A study guide to a computed binder for YdaF

The target is the putative ribosomal N-acetyltransferase YdaF from Gammaproteobacteria; the chain shown may be only one domain of it. The binder is a 77-residue minibinder. Every structure and every binding outcome below is computed; none has been measured in a laboratory.

Target sequence: MSKSLQSTIPMNHQPMQFGDVTLRAATPEERDSLYELVVRDTSWTAHNAPYLSSQCPTIEEFTQQHFTALCLGEDKRLITVNGQPVGTVSYYWESRESRWLDIGIVIYDPDYWAQGVGYNALILWISHLFEEFDLPRIGLSTWSGNIQMLRCAHKLGLKEEGRVRCVRYYQGQYYDNVFMGVLKEEWNEIISELELPINKNNM

Starting binder sequence: SLKEEAEELAKELKKMAKIKKVEKILDYLLEVVREGGDEEDRKKIKRLIEILKVSGVPPDEEAERLYELIMRRLEGR

Modelled complex:
């Protein structure tokens, strides 16, 4: 009841930067250019749940499913590298009541897959979400065919929490659903070992 | 009253909205109209109206009319 009266939109999102990676909300003027990013080269679909139906969205579907949320900047944000939009981060509640939150990331531009962009983006995003929601844990699910995401998650210090074997079928092969997560105490230790720049806008 | 006019327009636009995020924006704007927003709310309103216009669900003219009604409501507190 009090939550429905407090369903405000926190729109004053300061950009978050680590290295040359910035997380920010989209601007309304960016819809067409971001849609072009998504559809220009669909190579990213081979890593992003390809065992489901892989369809390029229409601009209306992109707007409904992604762009409006990106403009709000609450549960989705753009990943930019030196100002160039390259992908998105997101979160979703598996259960609000249990405070169970998982995250997602997509890097649409293949030129940025092997440059540590995902690592830097998730350092920012996970840190932000622990502070924003005071959660005990943040996690993600991926599939055993997404080698890049698995390596990134391990480098971030996420632990494998579960694996449902042979539930992802793709190109004649069976793969696993893999659950990864990190506890707040573990994350605090991990980022204390990194030399993150101080964000003056948060002070 | 300006409050009643803004509420009626926002509710009409919600009937047209099929996008969950657009509904969230309109619910927020309704809450601002009912409670009387502060300076932080004022900064958000213009941006939220631009997002509504880009979403393509409400007509641009109706989104602009809602903006004008809300801002007049907040001035007339």
């Amino acid at each position: 009841m009090s939550k429905s009266l407090q369903s405000t939109i926190p729109m004053n999102h300061q950009p978050m930067q680590f290295g040359d990676v910035t997380l920010r909300a989209a601007t309304p003027e960016e819809r067409d250019s971001l849609y072009e990013l998504v559809v220009r080269d669909t190579s990213w679909t081979a890593h992003n749940a390809p065992y489901l139906s892989s369809q390029c969205p229409t601009i209306e579907e992109f707007t409904q499913q992604h762009f409006t949320a990106l403009c709000l900047g609450e549960d989705k944000r753009l990943i930019t590298v030196n100002g160039q939009p390259v992908g998105t981060v997101s979160y979703y509640w598996e259960s609000r009541e249990s405070r169970w939150l998982d995250i997602g990331i997509v890097i649409y531009d293949p030129d940025y897959w092997a440059q540590g962009v995902g690592y830097n983006a998730l350092i920012l995003w996970i840190s932000h979400l622990f502070e924003e929601f005071d959660l005990p844990r943040i996690g993600l699910s991926t599939w055993s065919g997404n080698i890049q995401m698995l390596r990134c998650a391990h480098k971030l210090g996420l632990k494998e929490e579960g694996r449902v074997r042979c539930v992802r079928y793709y190109q004649g092969q069976y793969y696993d659903n893999v659950f990864m997560g990190v506890l707040k105490e573990e994350w605090n230790e991990i980022i204390s070992e990194l030399e993150l720049p101080i964000n003056k806008n948060n002070m | 009253s300006l409050k009643e006019e803004a509420e009626e327009l926002a509710k009409e636009l919600k009937k047209m909205a099929k996008i969950k995020k657009v509904e969230k924006i309109l619910d927020y704007l309704l809450e601002v109209v009912r409670e009387g927003g502060d300076e932080e709310d004022r900064k958000k309103i213009k941006r939220l109206i631009e997002i509504l216009k880009v979403s393509g669900v409400p007509p641009d003219e109706e989104a602009e009319r809602l903006y004008e009604l809300i801002m007049r409501r907040l001035e007339g507190r």

The starting design lays helices 2 and 3 against the target. They face a loop near the target's N-terminus (S2 to N12), a helix running from T63 to L72, and a short stretch around P28 and R31. From helix 2, binder K21 lies against target T68, A69 and L72 and forms a salt bridge with D75, K24 pairs with E74, and I25 and Y28 cover I9. From helix 3, binder K44 hydrogen-bonds to the backbone of I9, L48 rests on I9 and M11, I51 meets C71, and V54 sits against P28 and F67. This design is the first reference. Each variant is compared with the current reference and replaces it only if it is predicted to bind better.

The swap E31L, on helix 2, trades an acidic side chain for a greasy one. What does it do?
Result: E31L is predicted to bind about as well as the reference, which stays. E31 rests on target L5; L31 covers L5 and T8. Binder Y28 also reaches L5, and K44 gains a hydrogen bond to Q6. These extra contacts bring no predicted gain, and the contacts don't show why.

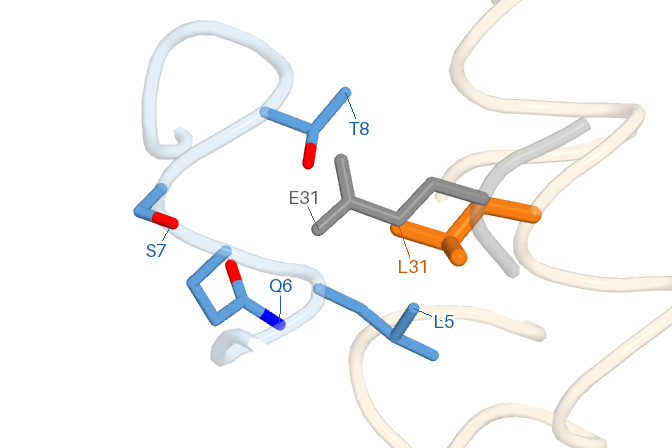
Close-up of E31L, with the old side chain gray, the new one orange and target residues L5, Q6, S7 and T8 blue. Here and below, any dashes link polar atoms that lie close in one sampled model; some don't hold up in repeat predictions, and the text doesn't count them.

I51L, on helix 3, exchanges two greasy side chains of equal size but different branching. Does the shape matter?
Result: I51L is predicted to bind worse, so the reference stays. I51 sits against target C71. The variant's placement is too uncertain to read new contacts from. Since size and polarity barely change, side-chain shape is a possible reason, but not a proven one.

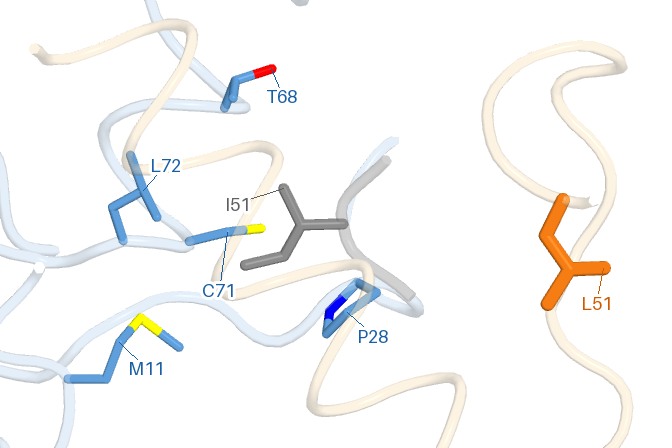
Close-up of I51L, laid onto the earlier design's pose, with target residues M11, P28, T68, C71 and L72.

The next variant combines K21R and I25L on helix 2 with R47E on helix 3. How does the trio fare?
Result: Together they are predicted to bind worse, and the reference is kept. K21 holds T68, A69, L72 and D75; I25 covers I9 and L72; R47 touches M11 and hydrogen-bonds to the backbone of A26 and C71. No replacement contacts can be read with confidence. R47E reverses a charge, which may hurt, but the three swaps can't be separated.

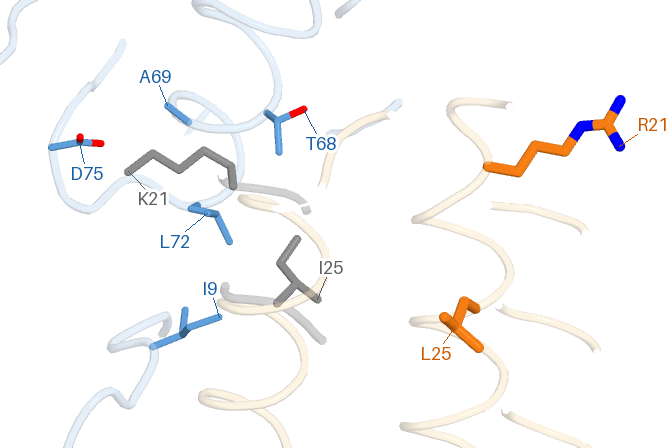
Close-up of K21R and I25L, laid onto the earlier design's pose, with target residues I9, T68, A69, L72 and D75.

Now K21R returns with Y28S, also on helix 2, and K44R on helix 3. Is this set any kinder?
Result: No; it is predicted to bind worse, and the reference stands. Y28 lies over target T8 and I9, while K44 bonds to the I9 backbone and touches M11. The new pose is again unreliable. Serine is too small to replace tyrosine's ring, a plausible loss, though the blame could lie with any of the three.

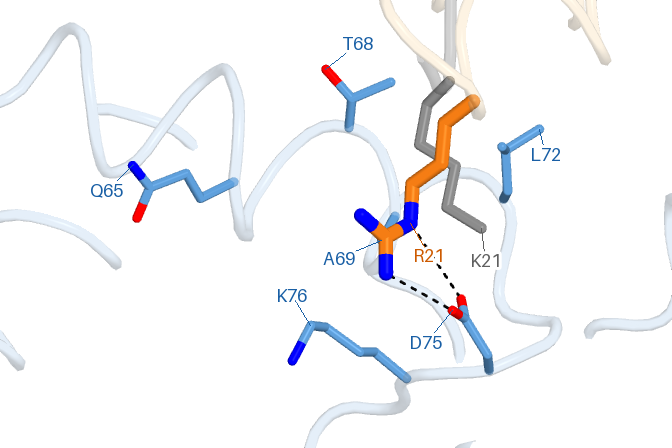
Close-up of K21R, with target residues Q65, T68, A69, L72, D75 and K76.

What if position 21 becomes aromatic instead, with K21Y alone?
Result: K21Y is predicted to bind better and becomes the reference. Y21 keeps the contacts with T68, A69 and L72, and swaps the lysine's salt bridge with D75 for a hydrogen bond and direct packing. Binder K20 now forms a salt bridge with D75. Tyrosine probably suits this spot because it is both broad and partly polar.

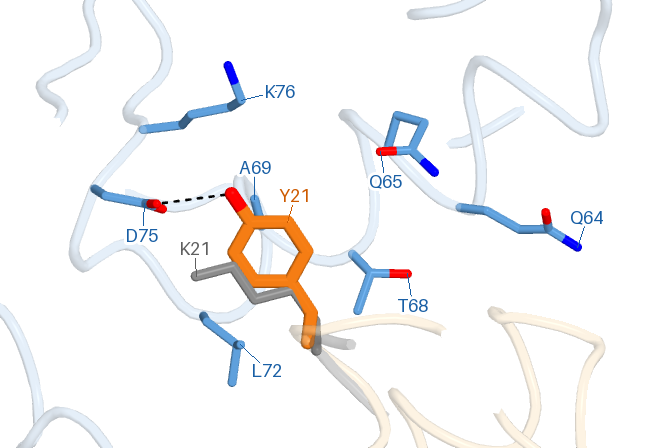
Close-up of K21Y, with target residues Q64, Q65, T68, A69, L72, D75 and K76.

Two loop positions then receive large aromatics: D38W and S55Y. Is there room for them?
Result: The pair is predicted to bind far worse, so the reference stays. D38 is only marginally in contact with target K3, and S55 only lightly meets T63, Q64 and T68. The variant has no dependable pose. Added bulk may be hard to fit, but which swap does the harm is unknown.

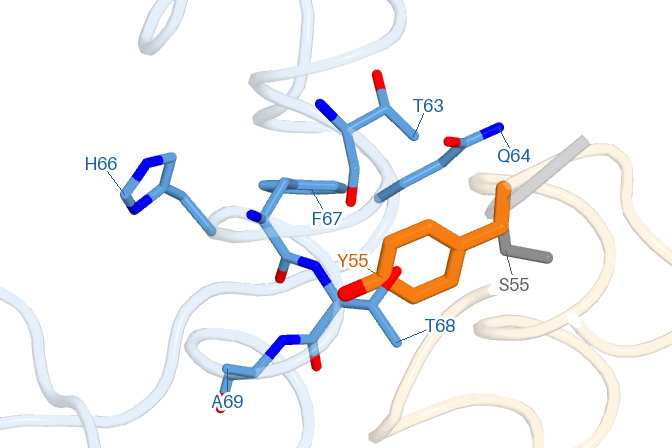
Close-up of S55Y, laid onto the earlier design's pose, with target residues T63, Q64, H66, F67, T68 and A69.

I19N puts a polar side chain in the loop before helix 2, while E68D shortens an acid on helix 4. What follows?
Result: This variant is predicted to bind far better and becomes the reference. I19 merely rests on target Q64, whereas N19 hydrogen-bonds to it. Binder S55 adds a hydrogen bond from its own backbone to Q64, and E50 now meets P28. Position 68 has no lasting target contact before or after. A polar side chain plausibly suits polar Q64 better, though the two swaps came together.

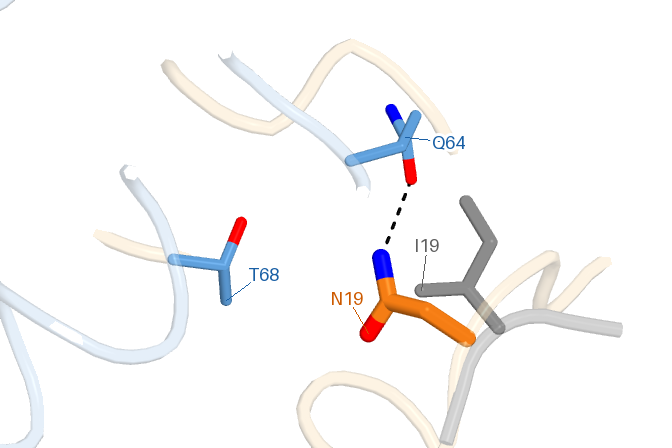
Close-up of I19N, with target residues Q64 and T68.

Three helix 2 swaps come next: Y28R, L30I and E31D. Can the helix absorb them?
Result: They are predicted to bind better together, and the variant becomes the reference. Y28 covers L5, S7, T8 and I9; R28 instead bonds to the backbone of P10 and forms a salt bridge with E74. E31's contacts with L5, Q6 and S7 disappear at D31, and position 30 touches nothing steadily in either design. The whole pose shifts: V32 and D41 now reach I9, D41 also bonds to S7, and K20 loses D75. Arginine's charge suits acidic E74, but the gain can't be assigned to one swap.

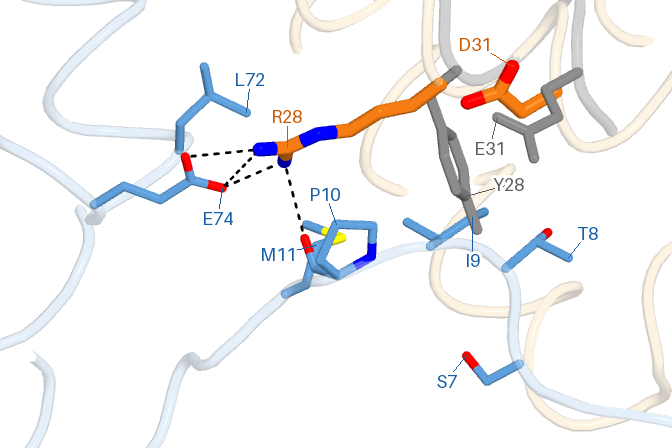
Close-up of Y28R and E31D, with target residues S7, T8, I9, P10, M11, L72 and E74.

Would greasier side chains help? This variant carries R28M on helix 2, K44I on helix 3 and G76M on helix 4.
Result: It is predicted to bind far worse, and the reference stays. M28 touches I9 but gives up P10 and E74. K44 had bonded to S7 and the I9 backbone; I44 only lies against L5, Q6 and I9. V32 and D41 lose their contacts too, while position 76 has none to lose. Uncharged, nonpolar side chains can't replace those polar links, a likely part of the cost.

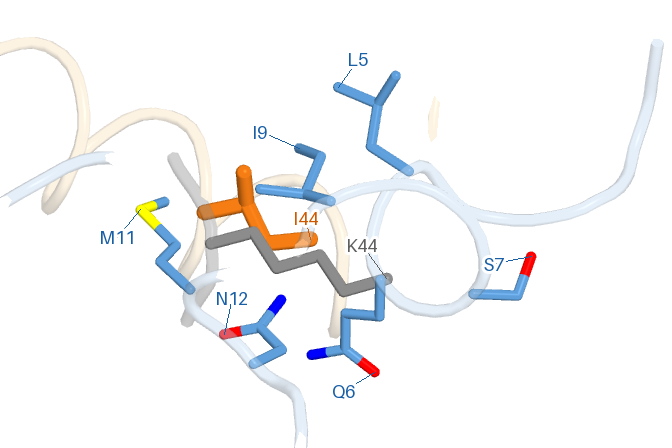
Close-up of K44I, with target residues L5, Q6, S7, I9, M11 and N12.

On helix 3, E39V removes a negative charge and K44E turns a positive one negative. Is the exchange worthwhile?
Result: It is predicted to bind worse, so the reference remains. E44 keeps M11 but loses I9 and S7, and R28 and D41 each drop a hydrogen bond. R47 gains one to the C71 backbone and I51 reaches L72, without rescuing the prediction. Position 39 has no steady contact either way. The charge reversal at 44 is a reasonable suspect, not an isolated cause.

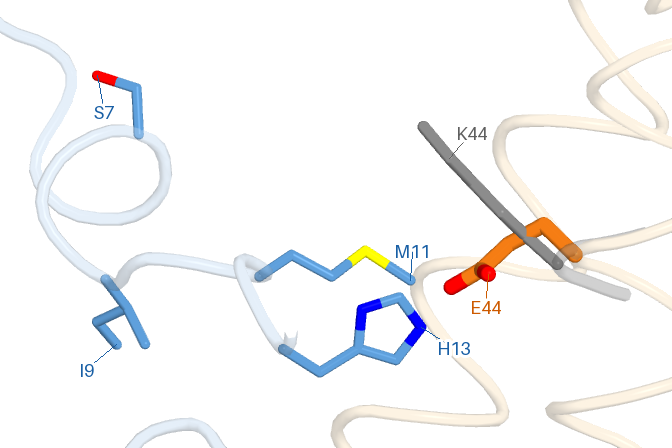
Close-up of K44E, with target residues S7, I9, M11 and H13.

G36V adds bulk in a loop, and R47T shortens a helix 3 side chain. What happens?
Result: The pair is predicted to bind worse, and the reference holds. R47 touches M11 and H13 and hydrogen-bonds to H13; T47 keeps only M11. Position 36 stays at the fringe of T8, and V54's backbone loses its hydrogen bond to R31. Threonine's shorter reach may explain the loss of H13, but G36V may matter too.

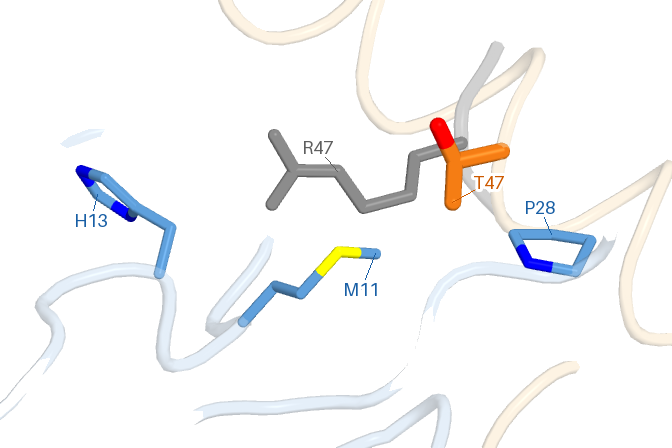
Close-up of R47T, with target residues M11, H13 and P28.

V54I, on helix 3, adds a single carbon. Does it fill the site better?
Result: V54I is predicted to bind worse, and the reference is unchanged. I54 still lies against P28 and F67, but the backbone hydrogen bond to R31 is gone. R47 gains a bond to the C71 backbone, and I51 reaches L72. Perhaps the added bulk disturbs a close fit.

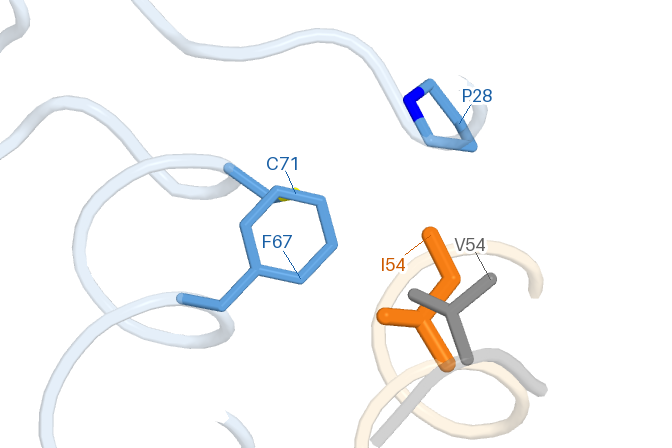
Close-up of V54I, with target residues P28, F67 and C71.

R28Y restores the tyrosine on helix 2, now alongside V57F in a loop. Does it still fit?
Result: The variant is predicted to bind better and becomes the reference. Y28 gives up P10 and E74 to cover L5, S7, T8 and I9 again. As the pose shifts, N19 lies against Q64 and bonds to T68, and K24 reaches I9, while V32 loses I9 and D41 loses its bond to S7. F57 has no steady contact; V57 had only a faint one with Q64. Tyrosine's ring suits this mixed surface, but V57F's share is unknown.

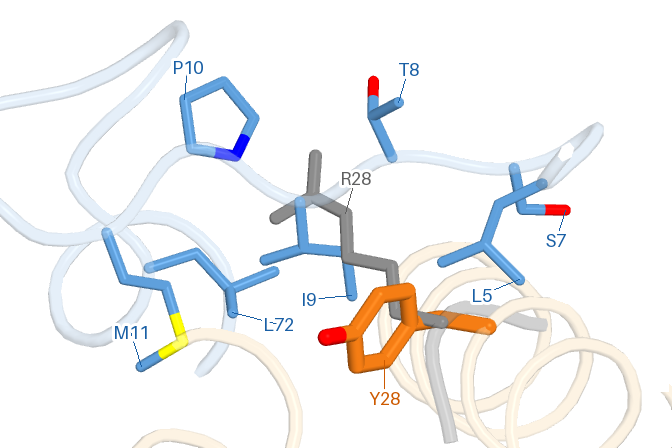
Close-up of R28Y, with target residues L5, S7, T8, I9, P10, M11 and L72.

D31E lengthens an acid on helix 2, and D41V removes one on helix 3. Is the reference improved?
Result: No; the pair is predicted to bind worse, and the reference stays. D31 bonds to S7 and to the backbone of Q6 and S7; E31 only grazes T8. N19 loses T68, and I25 loses I9. Position 41 is marginal in both. Length may matter at 31, yet glutamate made those same bonds in an earlier reference, so the surrounding pose must count as well.

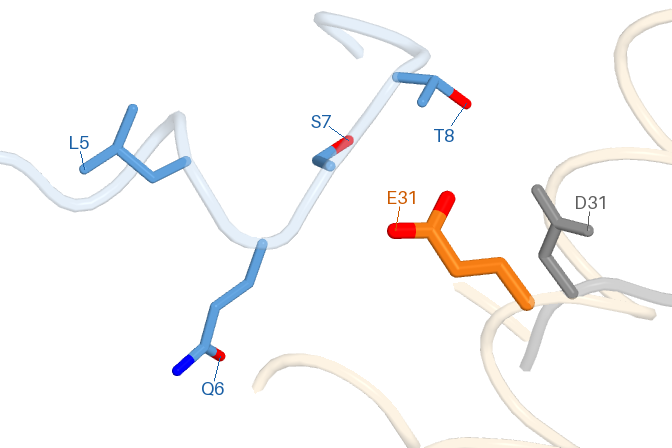
Close-up of D31E, with target residues L5, Q6, S7 and T8.

K44S replaces a long, charged helix 3 side chain with a small polar one. Is the lysine essential?
Result: K44S is predicted to bind about equally well, so the reference is kept. S44 still touches M11 but loses the bond to the I9 backbone. R47 gains a bond to the C71 backbone, while D31 and E35 lose contacts with Q6 and L5. Gains and losses may roughly cancel.

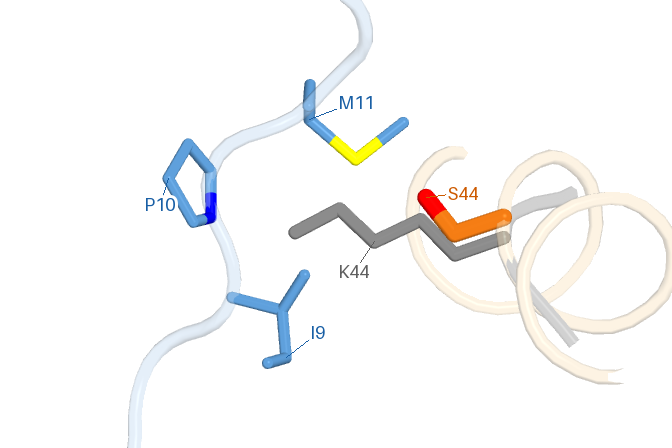
Close-up of K44S, with target residues I9, P10 and M11.

The overall best is therefore the variant with R28Y and V57F. It differs from the start by I19N, K21Y, L30I, E31D, V57F and E68D, and is predicted to bind far better than the starting design.

Final binder sequence: SLKEEAEELAKELKKMAKNKYVEKILDYLIDVVREGGDEEDRKKIKRLIEILKVSGFPPDEEAERLYDLIMRRLEGR

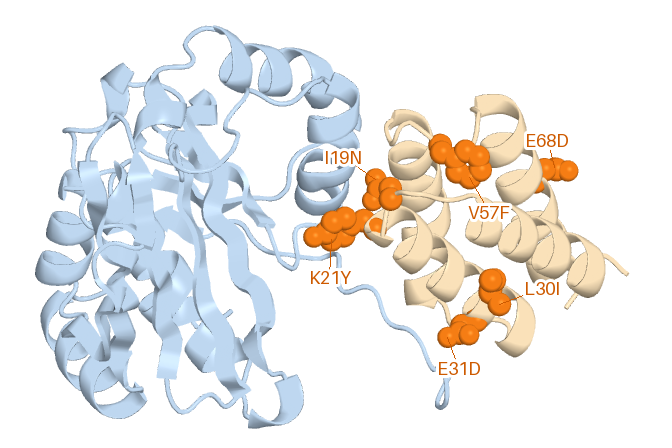
The whole final complex, with the target pale blue, the binder pale orange and the side chains that differ from the start shown as orange spheres.

What does this target want from a binder? The predictions favor a broad, partly polar aromatic at 21, facing T68, A69, L72 and D75; this is the clearest single-swap gain. They favor a polar side chain at 19, near Q64 and T68, though that evidence comes with E68D. At 28, tyrosine over L5 to I9 and arginine toward P10 and E74 both appear in improved designs, while serine and methionine appear only in weaker sets. At 31, aspartate can bond to Q6 and S7, but its value depends on the pose. On helix 3, isoleucine at 51 and valine at 54 are each favored over the one close relative tried. Arginine at 47 looks worth keeping, though both replacements came in mixed sets. Position 44 accepts lysine or serine; glutamate, isoleucine and arginine there appear only in losing combinations. K24, near I9 and E74, and L48, over I9 and M11, are untested but part of the modelled interface. The predictions advise caution with large aromatics at loop positions 38 and 55, and with trading polar contacts for purely greasy ones.